# Mutations in a nanobody against a Bacillales glutaredoxin

A leucine on a helix of the target, a glutaredoxin from Bacillales, lay at the center of the site, touched by all three binding loops (CDRs) of the starting nanobody. All structures and binding effects described here were computed, and none was tested by experiment.

Target sequence: MASEESKRLQSDHIEMILYGRPGCHLCDDVEEHIRRLAEEFPITYKVVDITLDMRLEEKYMFTIPVVEINGLEAFVSVDSVVTEEELRLYLQEKMGKCE

Starting nanobody: EVQLVESGGGLVQPGGSLRLSCAASGFTFSYKAMSWVRQAPGKGLEWIGRIYSSGSTSYNPSLKSLVTISRDNSKNTLYLQMNSLRAEDTATYYCARNTVMWPQGGDPDLDGLDYWGQGTTVTVSS

Predicted structure:
Amino acid sequence: MASEESKRLQSDHIEMILYGRPGCHLCDDVEEHIRRLAEEFPITYKVVDITLDMRLEEKYMFTIPVVEINGLEAFVSVDSVVTEEELRLYLQEKMGKCE
Amino acid sequence: EVQLVESGGGLVQPGGSLRLSCAASGFTFSYKAMSWVRQAPGKGLEWIGRIYSSGSTSYNPSLKSLVTISRDNSKNTLYLQMNSLRAEDTATYYCARNTVMWPQGGDPDLDGLDYWGQGTTVTVSS
């Protein structure tokens, strides 16, 4: 019982991947949003530098920063870049659905 | 299976030049950024530089004037040209493939290398 409850709680962990590149100021801003939200939510995140692989650069160069959350591309940057509040609201909805 | 094999090391006199090679196999070499790293005896790893698929390069500022990294994608080969070698350049030199991802707080230059060659030893001595 306790083991199964612990597994359920751990399944609510949030894994993020931030796709960006060196010198991308907007990418740095979004990373700061993620760092701040990690103080409120159980977030683990990794950073991808798209310039290190030609296929990633071709896929993402016009849409970075891109935020992938639990395997889904939740935010791409075509006309605007996700704000900390937009990201917070997204996470609150996902956590509420798990409730 | 990813393999990286360095060659071209050996004994060289101070002031001399040396070109190291790294033969790559088991992946699409032309897509990947590649790095050179060295380790002097009894010392830690020192990142030398990186070359992108485009041929653009980025170097450790302390080594920038001494080295040139190049690649030949048609031969799946990475090169390190070293000039004006000094005794302190004595080290084992490794080629390594850049990964694109690292955990928060990691060093993208050293923590961003997923496959390493066996190394080739360069000795700079009179």

Residues were numbered sequentially along each chain, without an antibody numbering scheme. The central leucine, target Leu52, was surrounded by binder Ala33, Tyr52, Asn98 and Val100. CDR1 also met target Asp53, Met54 and Arg55, while CDR3 ran along the target strand from Tyr45 to Asp49. Each round was compared with the baseline, the best design up to that point.

## Round 1: Val100Ala

The predicted binding outlook for Val100Ala was positive. In CDR3, valine had rested against target Val48, Leu52, Asp53 and Leu56. Alanine gave up those contacts but kept the backbone hydrogen bond to target Asp49. Lost packing does not explain a gain, although the smaller, unbranched side chain may have let the loop settle more easily. The mutation was carried forward.

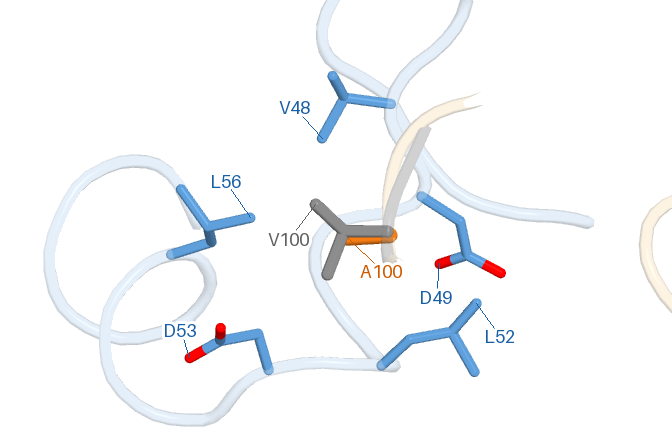
Val100Ala near target Val48, Asp49, Leu52, Asp53 and Leu56, with the old side chain gray, the new one orange and target residues blue. Throughout, dashed lines are the polar contacts of just the one model drawn; the text goes by what most predictions agree on, which may be fewer bonds.

## Round 2: Gln104Gly

With Gln104Gly installed, the nanobody was predicted to be a far superior binder. This CDR3 position lost its packing against target Tyr45 but retained the backbone hydrogen bond to it. Glycine allows backbone angles that other residues disfavor, which may have eased pairing with the target strand. The mutation joined the baseline.

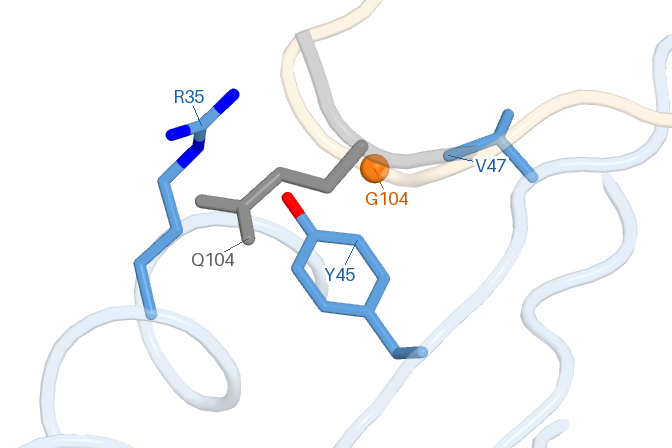
Gln104Gly with target Arg35, Tyr45 and Val47.

## Round 3: Thr99Ser and Pro103Glu

Tighter binding was computed for Thr99Ser with Pro103Glu, both in CDR3. Threonine had grazed target Leu52, and serine made no lasting contact. Proline had only brushed target Tyr45 and Lys46, whereas glutamate lay against Lys46, whose positive charge plausibly suited it. Binder Met101 lost contact with target Ile17, as did binder Trp102 with target Leu52. The two mutations could not be credited separately, and both were kept.

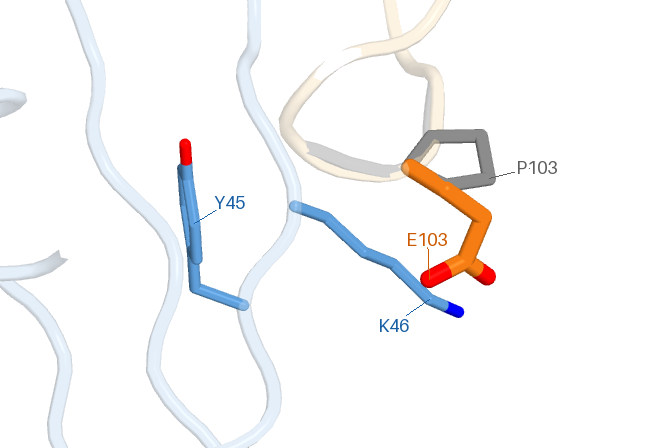
Pro103Glu beside target Tyr45 and Lys46.

## Round 4: Lys32Tyr and Met101Ile

Under Lys32Tyr and Met101Ile, predicted affinity moved downward. In CDR1, the lysine's salt bridge to target Asp53 gave way to a hydrogen bond from tyrosine to target Arg55. In CDR3, isoleucine kept methionine's contacts with target Lys46 and Val48 and added Ile17. The lost charge pair was a plausible cause, though this round did not isolate it. Neither mutation was retained.

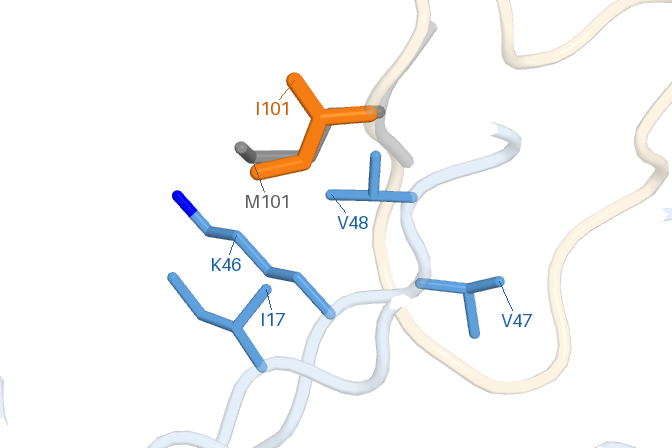
Met101Ile with target Ile17, Lys46, Val47 and Val48.

## Round 5: Tyr52Phe and Glu103Thr

The variant carrying Tyr52Phe and Glu103Thr was expected to bind more loosely than the baseline. In CDR2, phenylalanine covered target Thr51 and Leu52 as tyrosine had. In CDR3, threonine only skimmed target Tyr45 and Lys46, suggesting that the cost came from losing glutamate's contact with that lysine. The baseline stood.

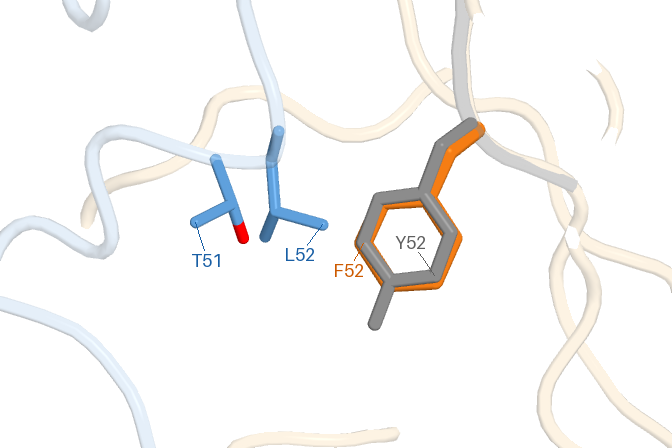
Tyr52Phe beside target Thr51 and Leu52.

## Round 6: Lys32Arg

When Lys32Arg was examined, modeled binding was essentially unaffected. Arginine preserved the salt bridge to target Asp53 and added packing against it, while staying near the like charge of target Arg55. Binder Met101 also reached target Ile17. Either positive side chain appeared to serve, and lysine was left in place.

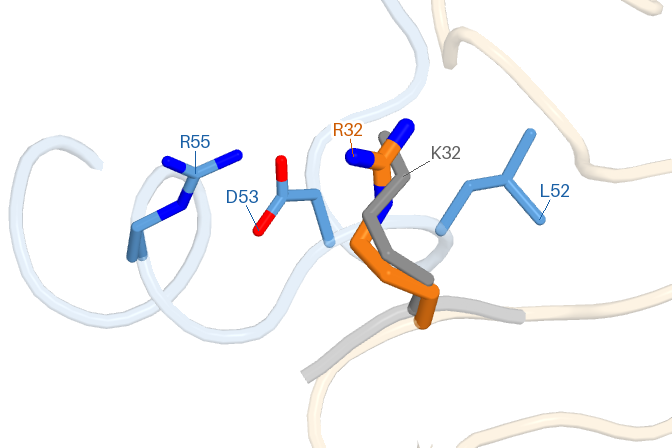
Lys32Arg with target Leu52, Asp53 and Arg55.

## Round 7: Ser53Phe and Asn98Tyr

The computed binding outlook for Ser53Phe with Asn98Tyr was neutral. In CDR2, serine had scarcely reached target Met54, whereas phenylalanine spread across target Leu52, Asp53, Met54 and Glu57. In CDR3, tyrosine maintained asparagine's contact with target Leu52. The added aromatic surface brought no evident net benefit, and the pair was not adopted.

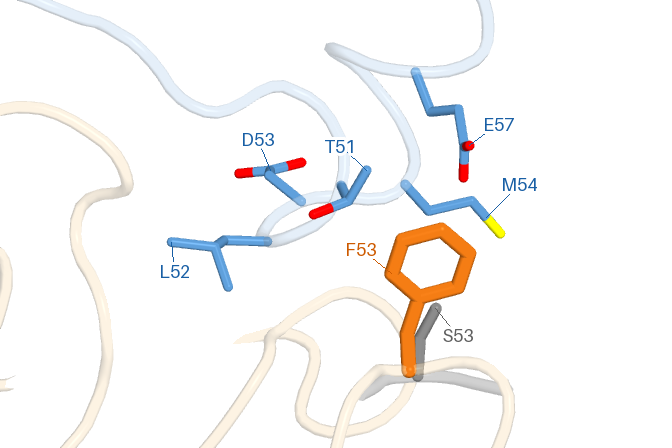
Ser53Phe with target Thr51, Leu52, Asp53, Met54 and Glu57.

## Round 8: Lys32Tyr

With Lys32Tyr installed alone, the nanobody was predicted to be an inferior binder. The salt bridge to target Asp53 was again exchanged for a hydrogen bond to target Arg55, and binder Met101 gained contact with target Ile17. Together with the tolerance for arginine, this suggested that pairing with Asp53 outweighed any repulsion from Arg55. The mutation could also have accounted for the decline in round 4, and it was set aside.

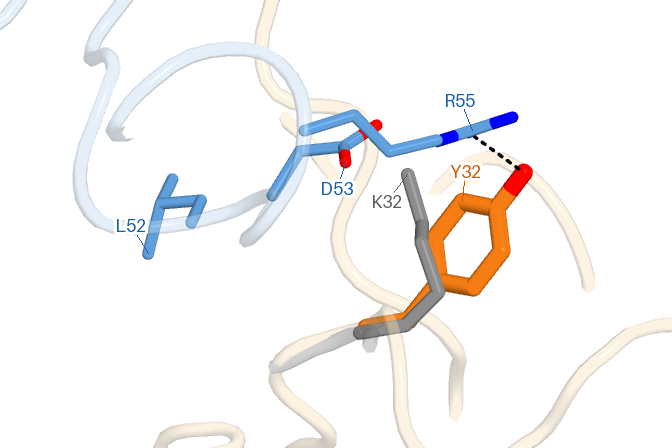
Lys32Tyr with target Leu52, Asp53 and Arg55.

## Round 9: Tyr31Trp and Gly105Ala

Weaker binding was computed for Tyr31Trp with Gly105Ala. In CDR1, tryptophan reproduced tyrosine's backbone hydrogen bond to target Met54 and its packing against Met54 and Arg55. In CDR3, glycine had lightly touched target Glu31 and Tyr45, while alanine brushed only Tyr45. Binder Met101 picked up target Ile17. These small contact changes did not explain the decline, and both mutations were dropped.

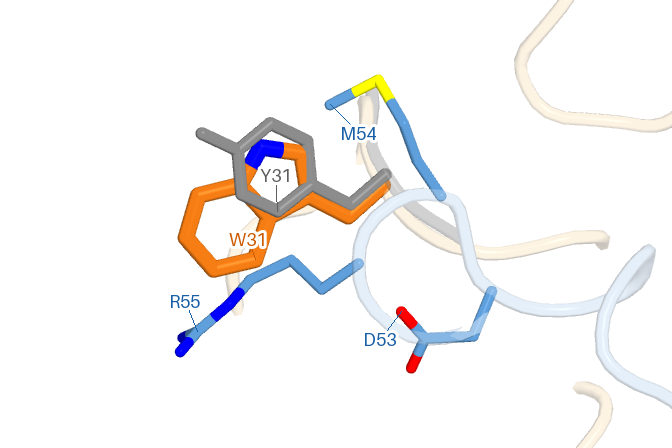
Tyr31Trp near target Asp53, Met54 and Arg55.

## Round 10: Ala100Ser and Met101Leu

Under Ala100Ser and Met101Leu, predicted affinity fell sharply. Serine kept the backbone hydrogen bond to target Asp49, and leucine still met target Lys46 and Val48, so the contacts offered no explanation. A hydroxyl may have been poorly suited to the largely nonpolar surroundings of binder position 100, or branched leucine may have fitted less well than methionine. The baseline was unchanged.

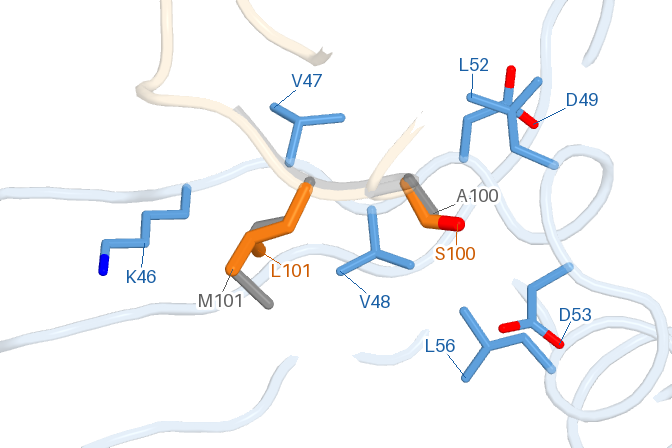
Ala100Ser and Met101Leu with target Lys46, Val48, Asp49, Leu52 and Leu56.

## Round 11: Arg50Tyr

The Arg50Tyr variant was expected to bind less tightly than the baseline. The CDR2 arginine had made only glancing contact with target Leu52, whereas tyrosine packed against it, and binder Met101 gained target Ile17. The added contacts did not account for the result. Arginine may have helped to organize the neighboring binder loops, and it was retained.

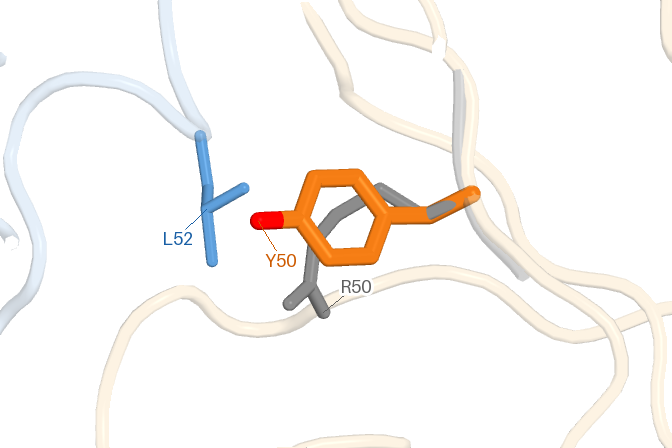
Arg50Tyr beside target Leu52.

## Round 12: Tyr31Ala and Ala33Asp

When Tyr31Ala and Ala33Asp were examined together, modeled binding was greatly diminished. In the baseline, binder Tyr31 lay against target Met54 and Arg55, binder Ala33 lay against target Leu52, and each made a backbone hydrogen bond. The variant could not be placed reliably on the target. Removing an aromatic ring, setting a charge beside the leucine, or both may have undermined CDR1. Neither mutation was kept.

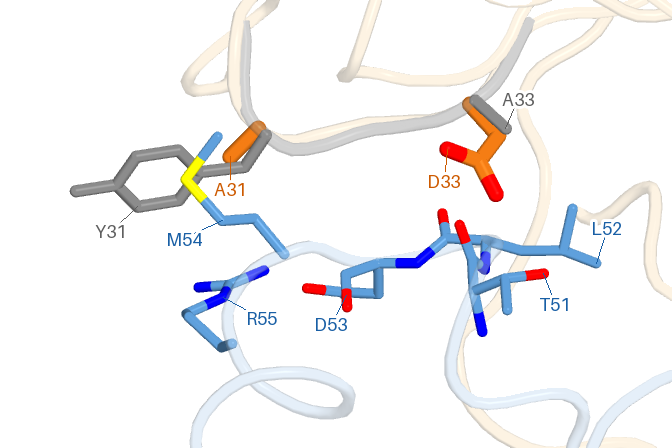
Tyr31Ala and Ala33Asp, with the variant overlaid on the earlier design's pose, near target Thr51 through Arg55.

## Round 13: Tyr52Leu

The predicted binding outlook for Tyr52Leu was neutral. The new CDR2 leucine kept contact with target Thr51 but not with target Leu52, while binder Met101 reached target Ile17. An aromatic ring therefore seemed dispensable here, although tyrosine stayed in the baseline.

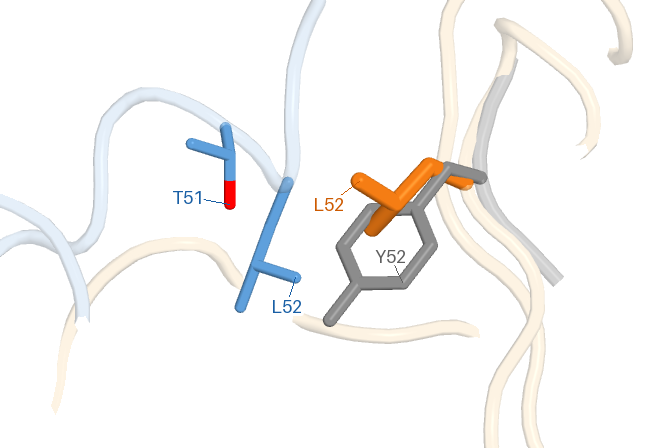
Tyr52Leu with target Thr51 and Leu52.

## Round 14: Ala33Tyr and Met101Val

With Ala33Tyr and Met101Val installed, the nanobody was predicted to be a far inferior binder. Alanine had fitted against target Leu52, and methionine against target Lys46 and Val48, but the variant had no dependable binding geometry. Tyrosine may have been too bulky where the two backbones met, though a cost from the shorter valine could not be excluded. Both were discarded.

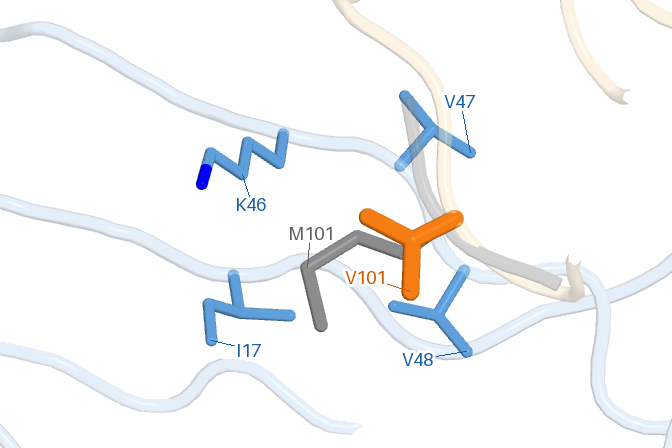
Met101Val with target Ile17, Lys46, Val47 and Val48.

## Round 15: Tyr52Phe

Essentially unaltered binding was computed for Tyr52Phe alone. Contacts with target Thr51 and Leu52 persisted, so the tyrosine hydroxyl appeared to add little. This pointed to Glu103Thr as the likely source of the decline in round 5. The baseline remained as it was.

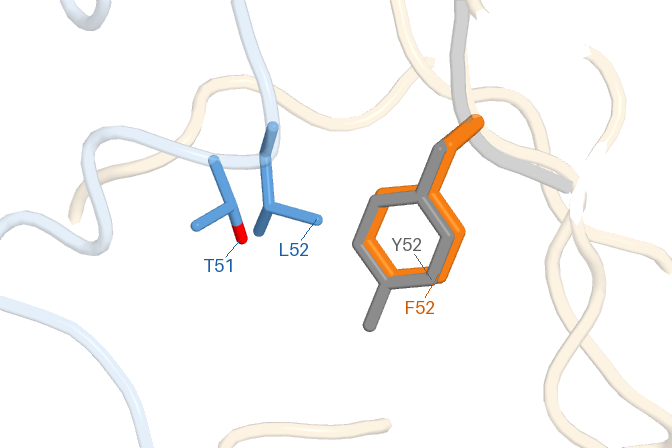
Tyr52Phe with target Thr51 and Leu52.

## Round 16: Met101Ile and Trp102Arg

Under Met101Ile and Trp102Arg, predicted affinity held about level. Isoleucine preserved the CDR3 contacts with target Lys46 and Val48. Arginine lost tryptophan's contact with target Asp49 but kept both the packing and the backbone hydrogen bond at target Val47. Binder Gly105 gained a backbone hydrogen bond to target Tyr45. Continued pairing along the strand may have cushioned the side-chain changes. The pair was not carried forward.

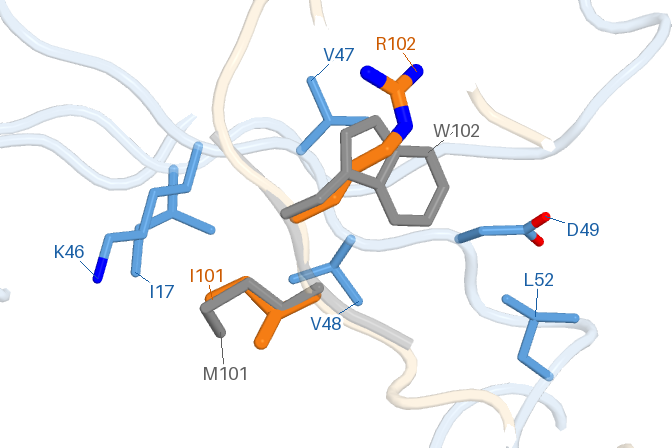
Met101Ile and Trp102Arg with target Ile17, Lys46 through Asp49, and Leu52.

## Round 17: Asn98Gly

The Asn98Gly variant was expected to bind far more loosely than the baseline. Asparagine, at the start of CDR3, had rested against target Leu52, whereas glycine held no stable target contact. New contacts from binder Arg50 to target Leu52 and from binder Met101 to target Ile17 evidently did not compensate. Removing the side chain may have left a gap beside the leucine or made the loop too flexible. Asparagine was kept.

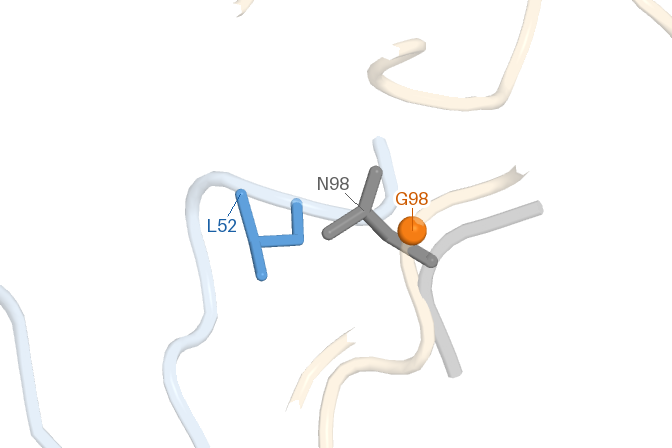
Asn98Gly beside target Leu52.

## Round 18: Ala33Lys

When Ala33Lys was examined, modeled binding was severely diminished. Alanine's packing and backbone hydrogen bond with target Leu52 disappeared, and the nanobody took a different pose, in which lysine lay against target Glu31 and formed a salt bridge with it. The long, charged side chain probably could not fit the original interface. The mutation was not adopted.

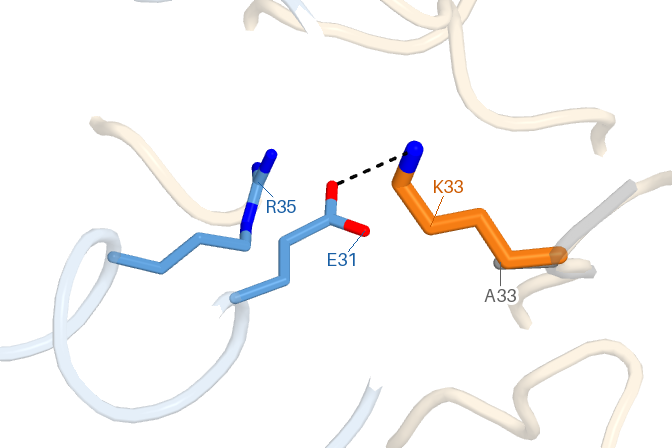
Ala33Lys near target Glu31 and Arg35, with the old binder overlaid on the new pose.

## Val100Ala, Gln104Gly, Thr99Ser and Pro103Glu combined

The best design overall was the baseline established in round 3, which carried these four CDR3 mutations. It was predicted to bind far better than the starting nanobody, and its interface was modeled with confidence.

Final nanobody: EVQLVESGGGLVQPGGSLRLSCAASGFTFSYKAMSWVRQAPGKGLEWIGRIYSSGSTSYNPSLKSLVTISRDNSKNTLYLQMNSLRAEDTATYYCARNSAMWEGGGDPDLDGLDYWGQGTTVTVSS

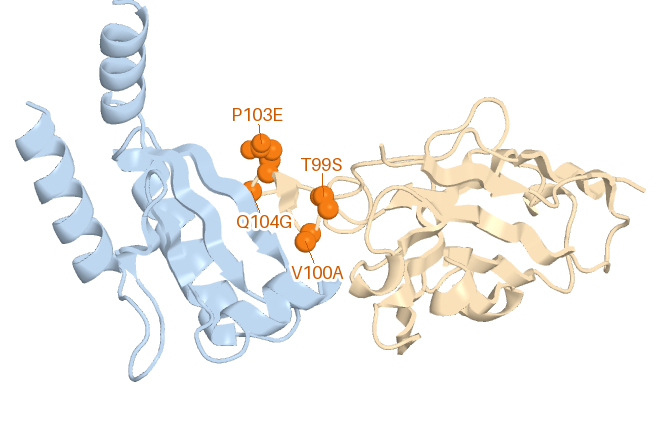
The whole final complex, with the target pale blue, the binder pale orange and side chains that differ from the start as orange spheres.

Around target Leu52, the predictions favored a small residue at binder position 33, where alanine allowed a backbone hydrogen bond, and a side chain at position 98, such as asparagine, that reached the leucine. Binder position 52 accepted tyrosine, phenylalanine or leucine. Nearby, the predictions favored lysine or arginine at binder position 32 to pair with target Asp53. Binder Tyr31 covered target Met54 and Arg55, although its contribution was never isolated.

Along the target strand, the favored design made backbone hydrogen bonds from binder positions 100, 102 and 104 to target Asp49, Val47 and Tyr45. Alanine was preferred to valine at 100, glycine strongly to glutamine at 104, and glutamate apparently to threonine at 103, beside target Lys46. Binder Met101 and Trp102 supplied packing, though isoleucine and arginine together served about equally.

The predictions argued against lysine at binder position 33, glycine at 98, and tyrosine at 32 or 50. Aspartate or tyrosine at 33 fared very poorly, though only tested alongside other mutations, and the pairs Ala100Ser with Met101Leu and Tyr31Trp with Gly105Ala were also disfavored. Overall, the predictions favored close backbone pairing, a snug fit around the target leucine and a positive partner for target Asp53 over simply adding contact surface.